# Editing a nanobody against a Legionella Fe(2+)-trafficking protein

The surface covered by this nanobody was a stretch of helices and adjoining loops on the probable Fe(2+)-trafficking protein of Legionella pneumophila. In the starting design, CDR2 lay along a partly polar helix, CDR3 reached into a largely hydrophobic patch beside it, and framework residues met a loop.

Target sequence: MSRTVFCCKLKQEAEGLEKQPFPGELGKKVFNEVSKQAWNMWLSHQTMLINEYRLNLIEARAREFLKEEMQKYFFGEGSEKPSGYKEIK

Starting nanobody: EVQLVESGGGLVQPGGSLTLSCAASGSISNIDIMAWYRQAPGKKRELVAGIRVSGIAFYMDSVKGRFTISRDNAKNSVYLQMNSLRAEDTAVYYCTALSPGFLFDPHSFYWGQGTLVTVSS

Folding the sequences together gives this model.
Amino acid sequence: MSRTVFCCKLKQEAEGLEKQPFPGELGKKVFNEVSKQAWNMWLSHQTMLINEYRLNLIEARAREFLKEEMQKYFFGEGSEKPSGYKEIK
Amino acid sequence: EVQLVESGGGLVQPGGSLTLSCAASGSISNIDIMAWYRQAPGKKRELVAGIRVSGIAFYMDSVKGRFTISRDNAKNSVYLQMNSLRAEDTAVYYCTALSPGFLFDPHSFYWGQGTLVTVSS
């Protein structure tokens, strides 16, 4: 049985992740507040960032950049790219 | 536990081609990105190309147009077609597989043993 969360990105109830995606307080927040669908949307966005900024994922700087972008993607305001405007469903 | 087995390395002349292969086995359900890294003598390991399970790929600038990464999800395998090889491409090439947690835990990178590519006259 899948679990349901109120997804902060989709602004609705949706299927949640099956397990906490990474350790720590941020991982708990994502597990509790981000749906499986929104997580997959972030993974697509992450790929765009890796490609556009030519990120070397071994480097801590690249991972820190992606961590910051993830937090903005799910929980931030005003820092999203224009294509990320809100839409009411 | 994920195990990665590379093959296809060797000695090749400048301008030549090689295809590298990497097969993943073990606990592979969480693997999203498979990628190739390389390490030349005296240099740090660097990303060459990566590909997501969706098929979307990314490349370092110096290999764009010469290398092509591809993935067979049914075989849990990734391939690197290397064309127009140059001396600066000489390195040990490592296959890697990444779980979504890699941002927070560098031990989320799974690595193969490496395969040597030497480009020399």

All structures and binding changes described here were predicted by computation, and none was measured. Residues are numbered sequentially along each chain, without an antibody numbering scheme. Every edit was made in the nanobody, and each variant was built from and compared with the incumbent, the best design up to that point.

## Variant 1: N to D at position 30, R to N at position 52, F to I at position 109

These edits, one in each CDR, left predicted affinity about the same. Binder R52 had hydrogen bonded to target Q46, T47 and the L43 backbone, whereas N52 kept only the T47 bond. Binder I109 largely let go of target L57, but binder L98 moved against it, possibly compensating. The starting design remained the incumbent.

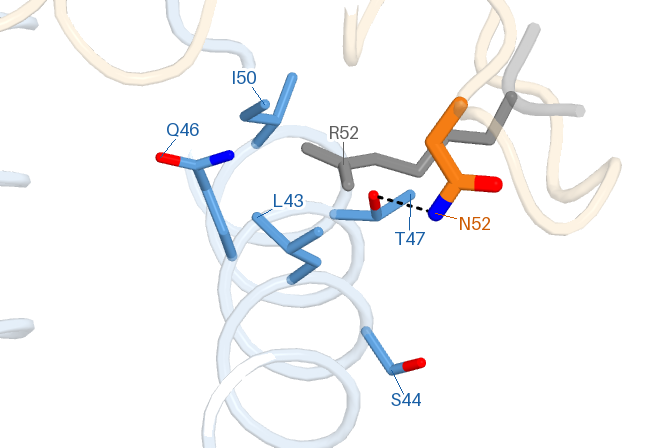
R to N at position 52 near target L43, Q46 and T47, with the old side chain gray, the new one orange and target residues blue. Each close-up shows one of several predicted models, with close polar atoms joined by dashes; the text counts only contacts that most of the models share.

## Variant 2: F to I at position 58, L to A at position 103

This pair was expected to hurt and was dropped. F58 in CDR2 had covered target I50 and N51, while L103 in CDR3 had lain against target R63, L66 and K67. The variant could not be placed reliably, so lost hydrophobic burial is only a plausible explanation.

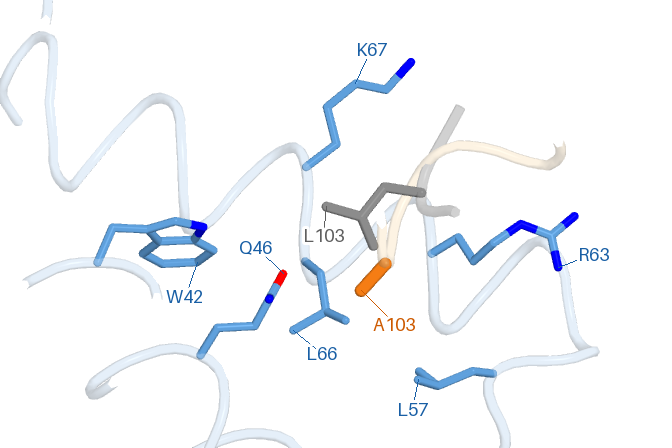
L to A at position 103, with target R63, L66 and K67.

## Variant 3: D to E at position 32, S to L at position 54

Together these edits were predicted to be tolerated, without a gain, and were not kept. Position 32 in CDR1 only grazed target L43 with either acidic side chain, and L54 in CDR2 just reached target N40. A new contact between binder L98 and target L57 brought no evident benefit.

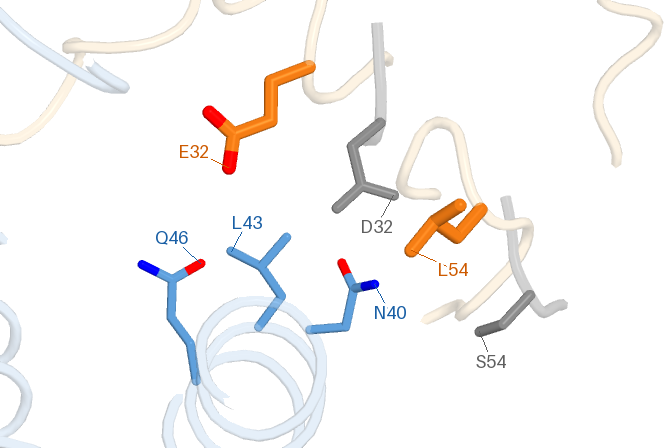
D to E at position 32 and S to L at position 54, with target N40, L43 and Q46.

## Variant 4: S to L at position 54

Alone, this CDR2 edit made no appreciable difference to predicted binding. Neither serine nor leucine held a steady contact with the target, so the added hydrophobic surface apparently went unused. The incumbent stayed.

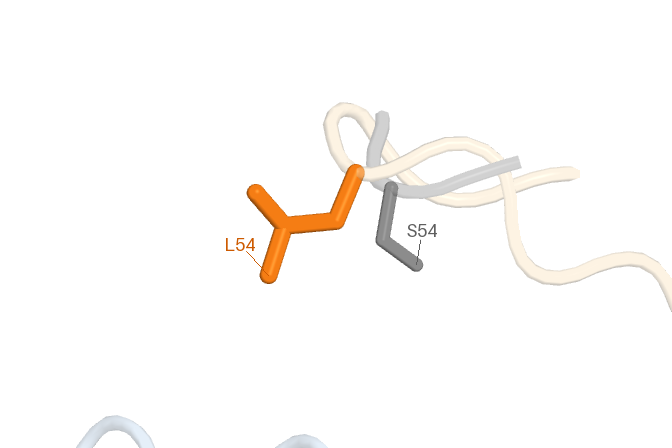
S to L at position 54, with no target residue near enough to be drawn.

## Variant 5: I to N at position 56

Predicted affinity rose with this CDR2 edit, and the variant became the incumbent. Both side chains rested against target T47, so the contacts did not explain the gain. An amide may simply have suited this polar part of the helix better than a branched hydrocarbon.

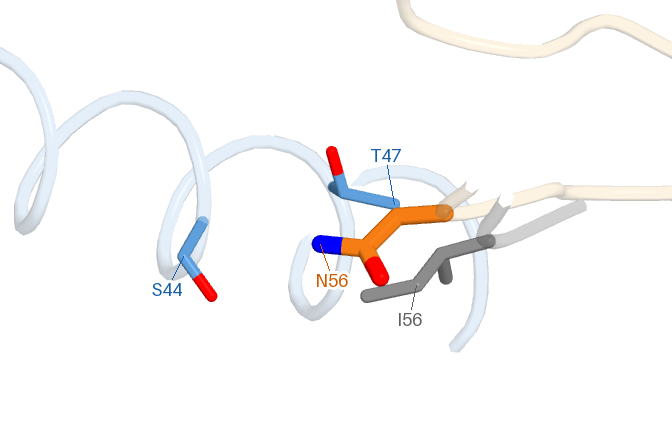
I to N at position 56, beside target S44 and T47.

## Variant 6: R to M at position 52, G to L at position 101

The result was a far poorer predicted binder, with no dependable placement on the target, and it was discarded. Methionine could not have reproduced the hydrogen bonds from binder R52 to the target helix. G101 in CDR3 had skimmed target P21 and F22, where leucine may have been crowded or distorted the loop. Either edit could have been responsible.

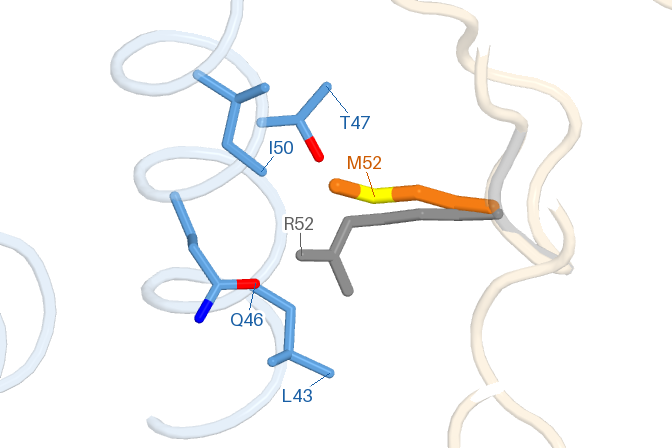
R to M at position 52, with the variant laid onto the earlier design's pose near target L43, Q46 and T47.

## Variant 7: R to Q at position 52, N to G at position 56

These CDR2 edits were expected to reduce affinity, and neither was retained. Binder Q52 preserved the hydrogen bonds to target T47 and the L43 backbone but lost the one to Q46. Binder G56, lacking a side chain, kept little contact with target T47. Both changes may have loosened the hold on the helix.

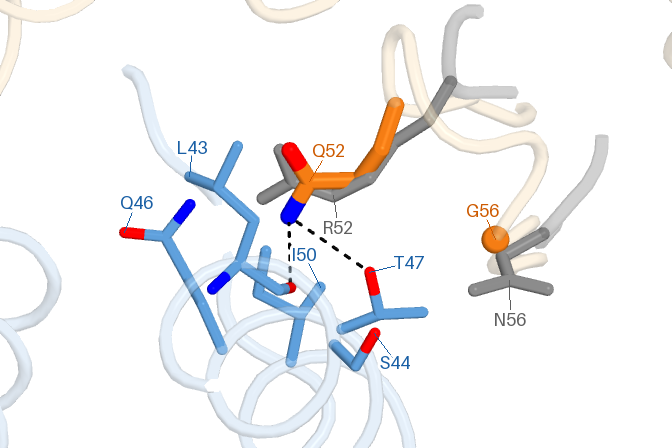
R to Q at position 52 and N to G at position 56, with target L43, Q46 and T47.

## Variant 8: L to I at position 103, F to L at position 104

This CDR3 pair was predicted to be damaging and was set aside. Binder I103 still met target K67 but lost the backbone hydrogen bond to it, along with contact with R63 and L66. Binder L104 kept target F22 and K67 but no longer reached L26 or M70. Although binder F102 picked up target L66, the patch seemed to need particular shapes as well as hydrophobicity.

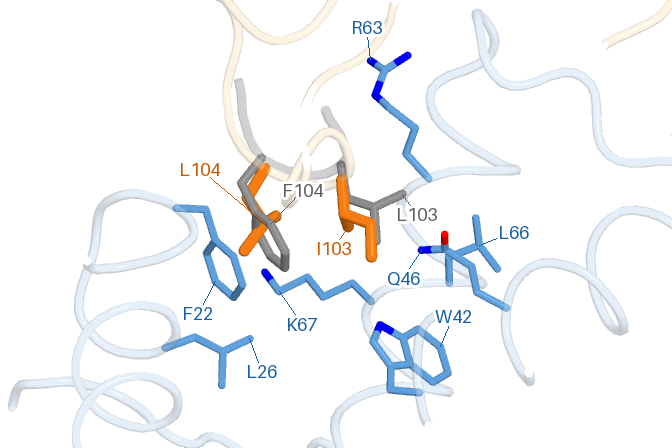
L to I at position 103 and F to L at position 104, among target F22, L26, R63, L66 and K67.

## Variant 9: F to N at position 102, F to I at position 104

Predicted affinity fell when these two CDR3 rings were replaced, so the incumbent stood. Binder F102 had lain against target Q46 and L57, whereas N102 only brushed R63. Binder I104 traded target L26 for L66. Elsewhere in the loop, P100 gained target W39 and L43, while L103 exchanged target R63 for Q46 and lost its backbone bond to K67. The rearrangement apparently could not make up for the missing aromatics.

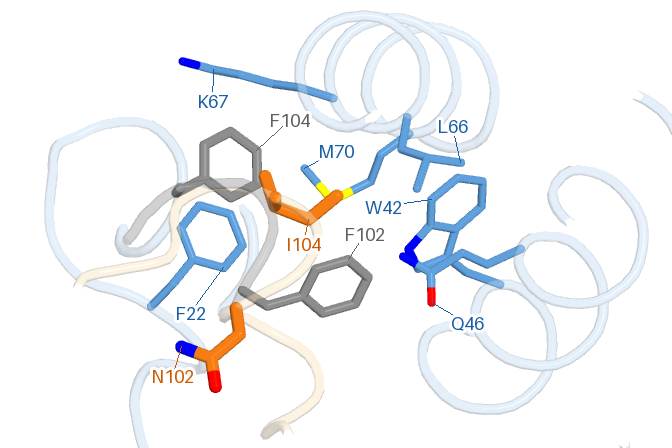
F to N at position 102 and F to I at position 104, with the old binder laid onto the new pose near target F22, Q46, L66 and M70.

## Variant 10: R to N at position 52, S to L at position 54

This CDR2 combination was a far better predicted binder and took over as incumbent. Binder N52 hydrogen bonded to target T47 and the L43 backbone, giving up Q46, and binder L54 now settled onto target N40 and L43. Binder N56 gained target S44, binder F102 gained target R63, and framework Y37 hydrogen bonded to the target's own N56, though binder F104 lost target M70.

Each edit had appeared earlier without benefit. Perhaps shortening residue 52 let the leucine reach the helix, but those earlier variants also lacked asparagine at position 56, so that residue may have contributed too.

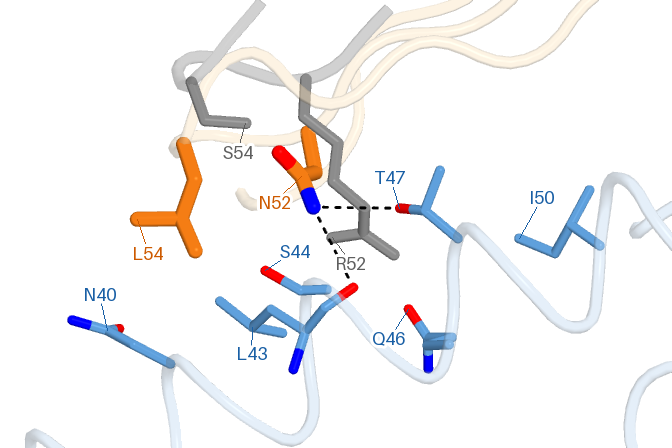
R to N at position 52 and S to L at position 54, with target N40, L43, S44 and T47.

## Variant 11: F to L at position 58

This CDR2 edit was expected to hurt and was not carried forward. Leucine met target T47 and I50 just as the ring had, but neighboring binder A57 lost its backbone hydrogen bond to target N51. The ring may have helped position that strand, and new framework contacts with target L57 and I58 did not offset its removal.

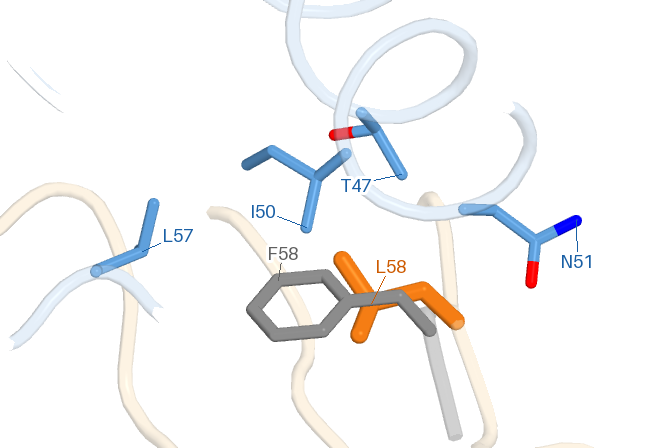
F to L at position 58, near target T47, I50 and N51.

## Variant 12: L to N at position 54, F to I at position 109

The two edits gave a poorer predicted binder, leaving the incumbent in place. Binder N54 hydrogen bonded to target N40 but surrendered leucine's packing against N40 and L43. In CDR3, I109 kept target I58 and lost L57. Reduced nonpolar contact probably outweighed the polar gains, which included a bond from binder N30 to the target P21 backbone.

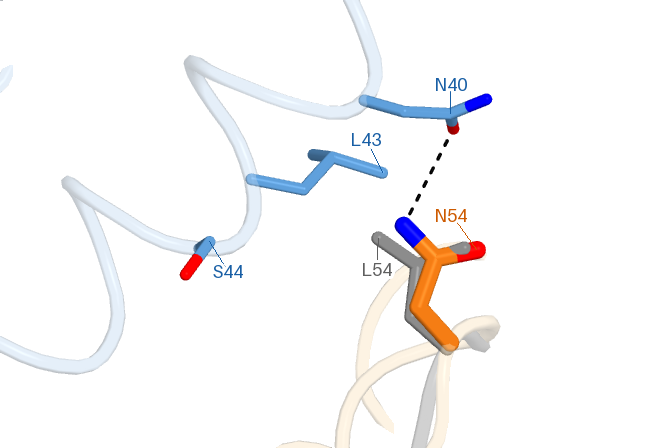
L to N at position 54, with target N40, L43 and S44.

## Variant 13: N to S at position 56

Predicted affinity fell with serine here, so asparagine stayed. Binder N56 had hydrogen bonded to target S44 and nestled against both S44 and T47, while S56 retained only T47. Serine was probably too short to span the two, suggesting that reach mattered along with polarity.

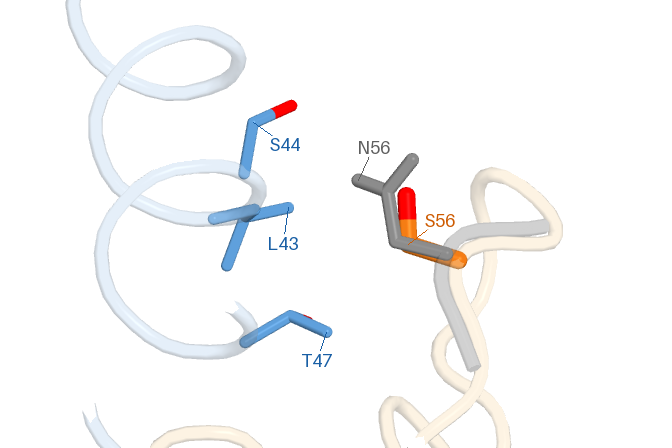
N to S at position 56, beside target S44 and T47.

## Variant 14: N to D at position 30, V to I at position 53, F to I at position 109

This set was predicted to be neutral and was not adopted. D30 in CDR1 formed a salt bridge with target K19, while position 53 in CDR2 remained at the fringe of target L43. Binder I109 lost most of the ring's contact with target L57 and I58, although binder F58 gained L57. Gains and losses may have cancelled, or each may have been small.

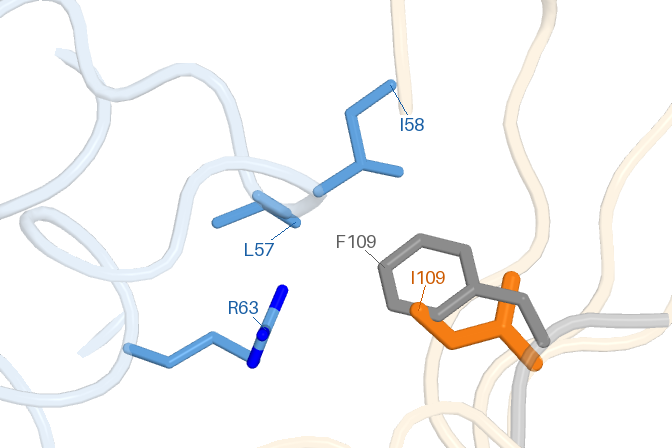
F to I at position 109, near target L57, I58 and R63.

## Variant 15: N to Q at position 30

Lengthening this CDR1 amide left predicted affinity essentially unchanged, and the incumbent held. Asparagine had made glancing contact with target K19 and P21, and glutamine added an equally faint one with Q20. Binder Y37 gained a hydrogen bond to the target L57 backbone, to no clear effect.

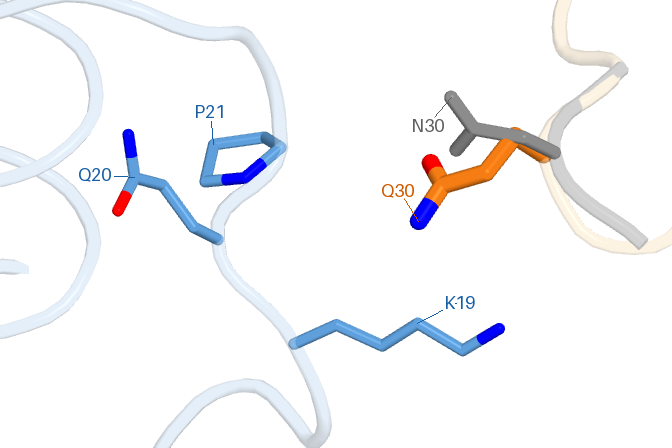
N to Q at position 30, with target K19, Q20 and P21.

## Variant 16: D to E at position 32, L to M at position 98, G to S at position 101

Together these edits were expected to enhance affinity, and all three were kept. The longer E32 in CDR1 leaned on target L43, which aspartate had only grazed. In CDR3, M98 preserved leucine's contact with target L57, and S101 lightly touched target P23 as well as P21 and F22. Binder Y37 also bonded to the target L57 backbone. Fuller coverage of target L43 is a reasonable explanation, but no edit was isolated.

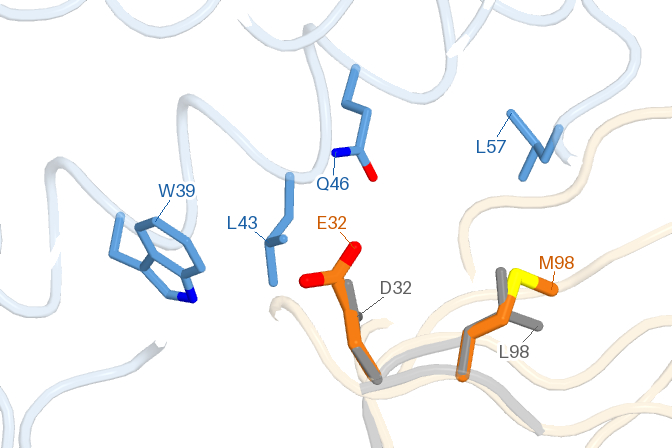
D to E at position 32 and L to M at position 98, with target W39, L43, Q46 and L57.

## The resulting design and the target's preferences

Variant 16 was the best design overall and a far better predicted binder than the start. It carried E32, N52, L54, N56, M98 and S101, and its interface was modelled with confidence.

Final nanobody: EVQLVESGGGLVQPGGSLTLSCAASGSISNIEIMAWYRQAPGKKRELVAGINVLGNAFYMDSVKGRFTISRDNAKNSVYLQMNSLRAEDTAVYYCTAMSPSFLFDPHSFYWGQGTLVTVSS

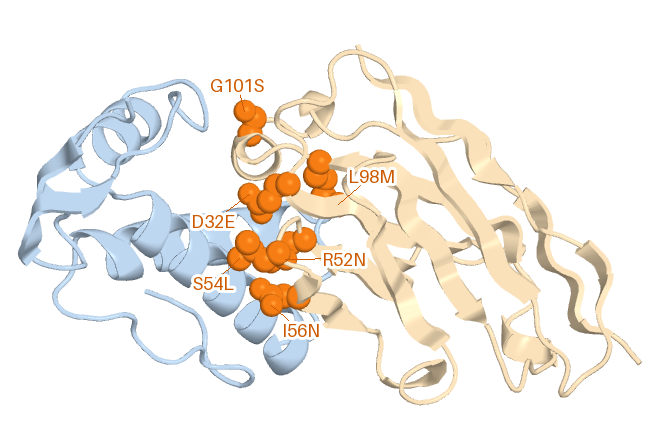
The whole final complex, with the target pale blue, the binder pale orange and side chains that differ from the start as orange spheres.

Along the target helix from N40 to N51, the predictions favored a mixture of short amides and hydrophobic side chains in CDR2. Binder N52 supplied hydrogen bonds to target T47 and the L43 backbone, binder L54 covered target N40 and L43, and binder N56 reached target S44. The benefit of N52 and L54 appeared only when they were together, with N56 present. At position 58, phenylalanine was preferred to leucine over target T47 and I50.

On the neighboring patch, the predictions favored keeping binder F102, L103 and F104 against target F22, L26, L57, R63, L66 and K67. Binder Y37, M98, F109 and W111 surrounded target L57 and I58, and framework D61 paired with target R54, though the framework positions were never varied.

The changes to avoid were shortening binder N56, removing the ring at position 58, and shrinking or reshaping the hydrophobic CDR3 tip, although the tip was only tested through paired edits. Methionine at 52 with leucine at 101 was strongly disfavored, while variants with edits at the peripheral position 30 offered no predicted gain.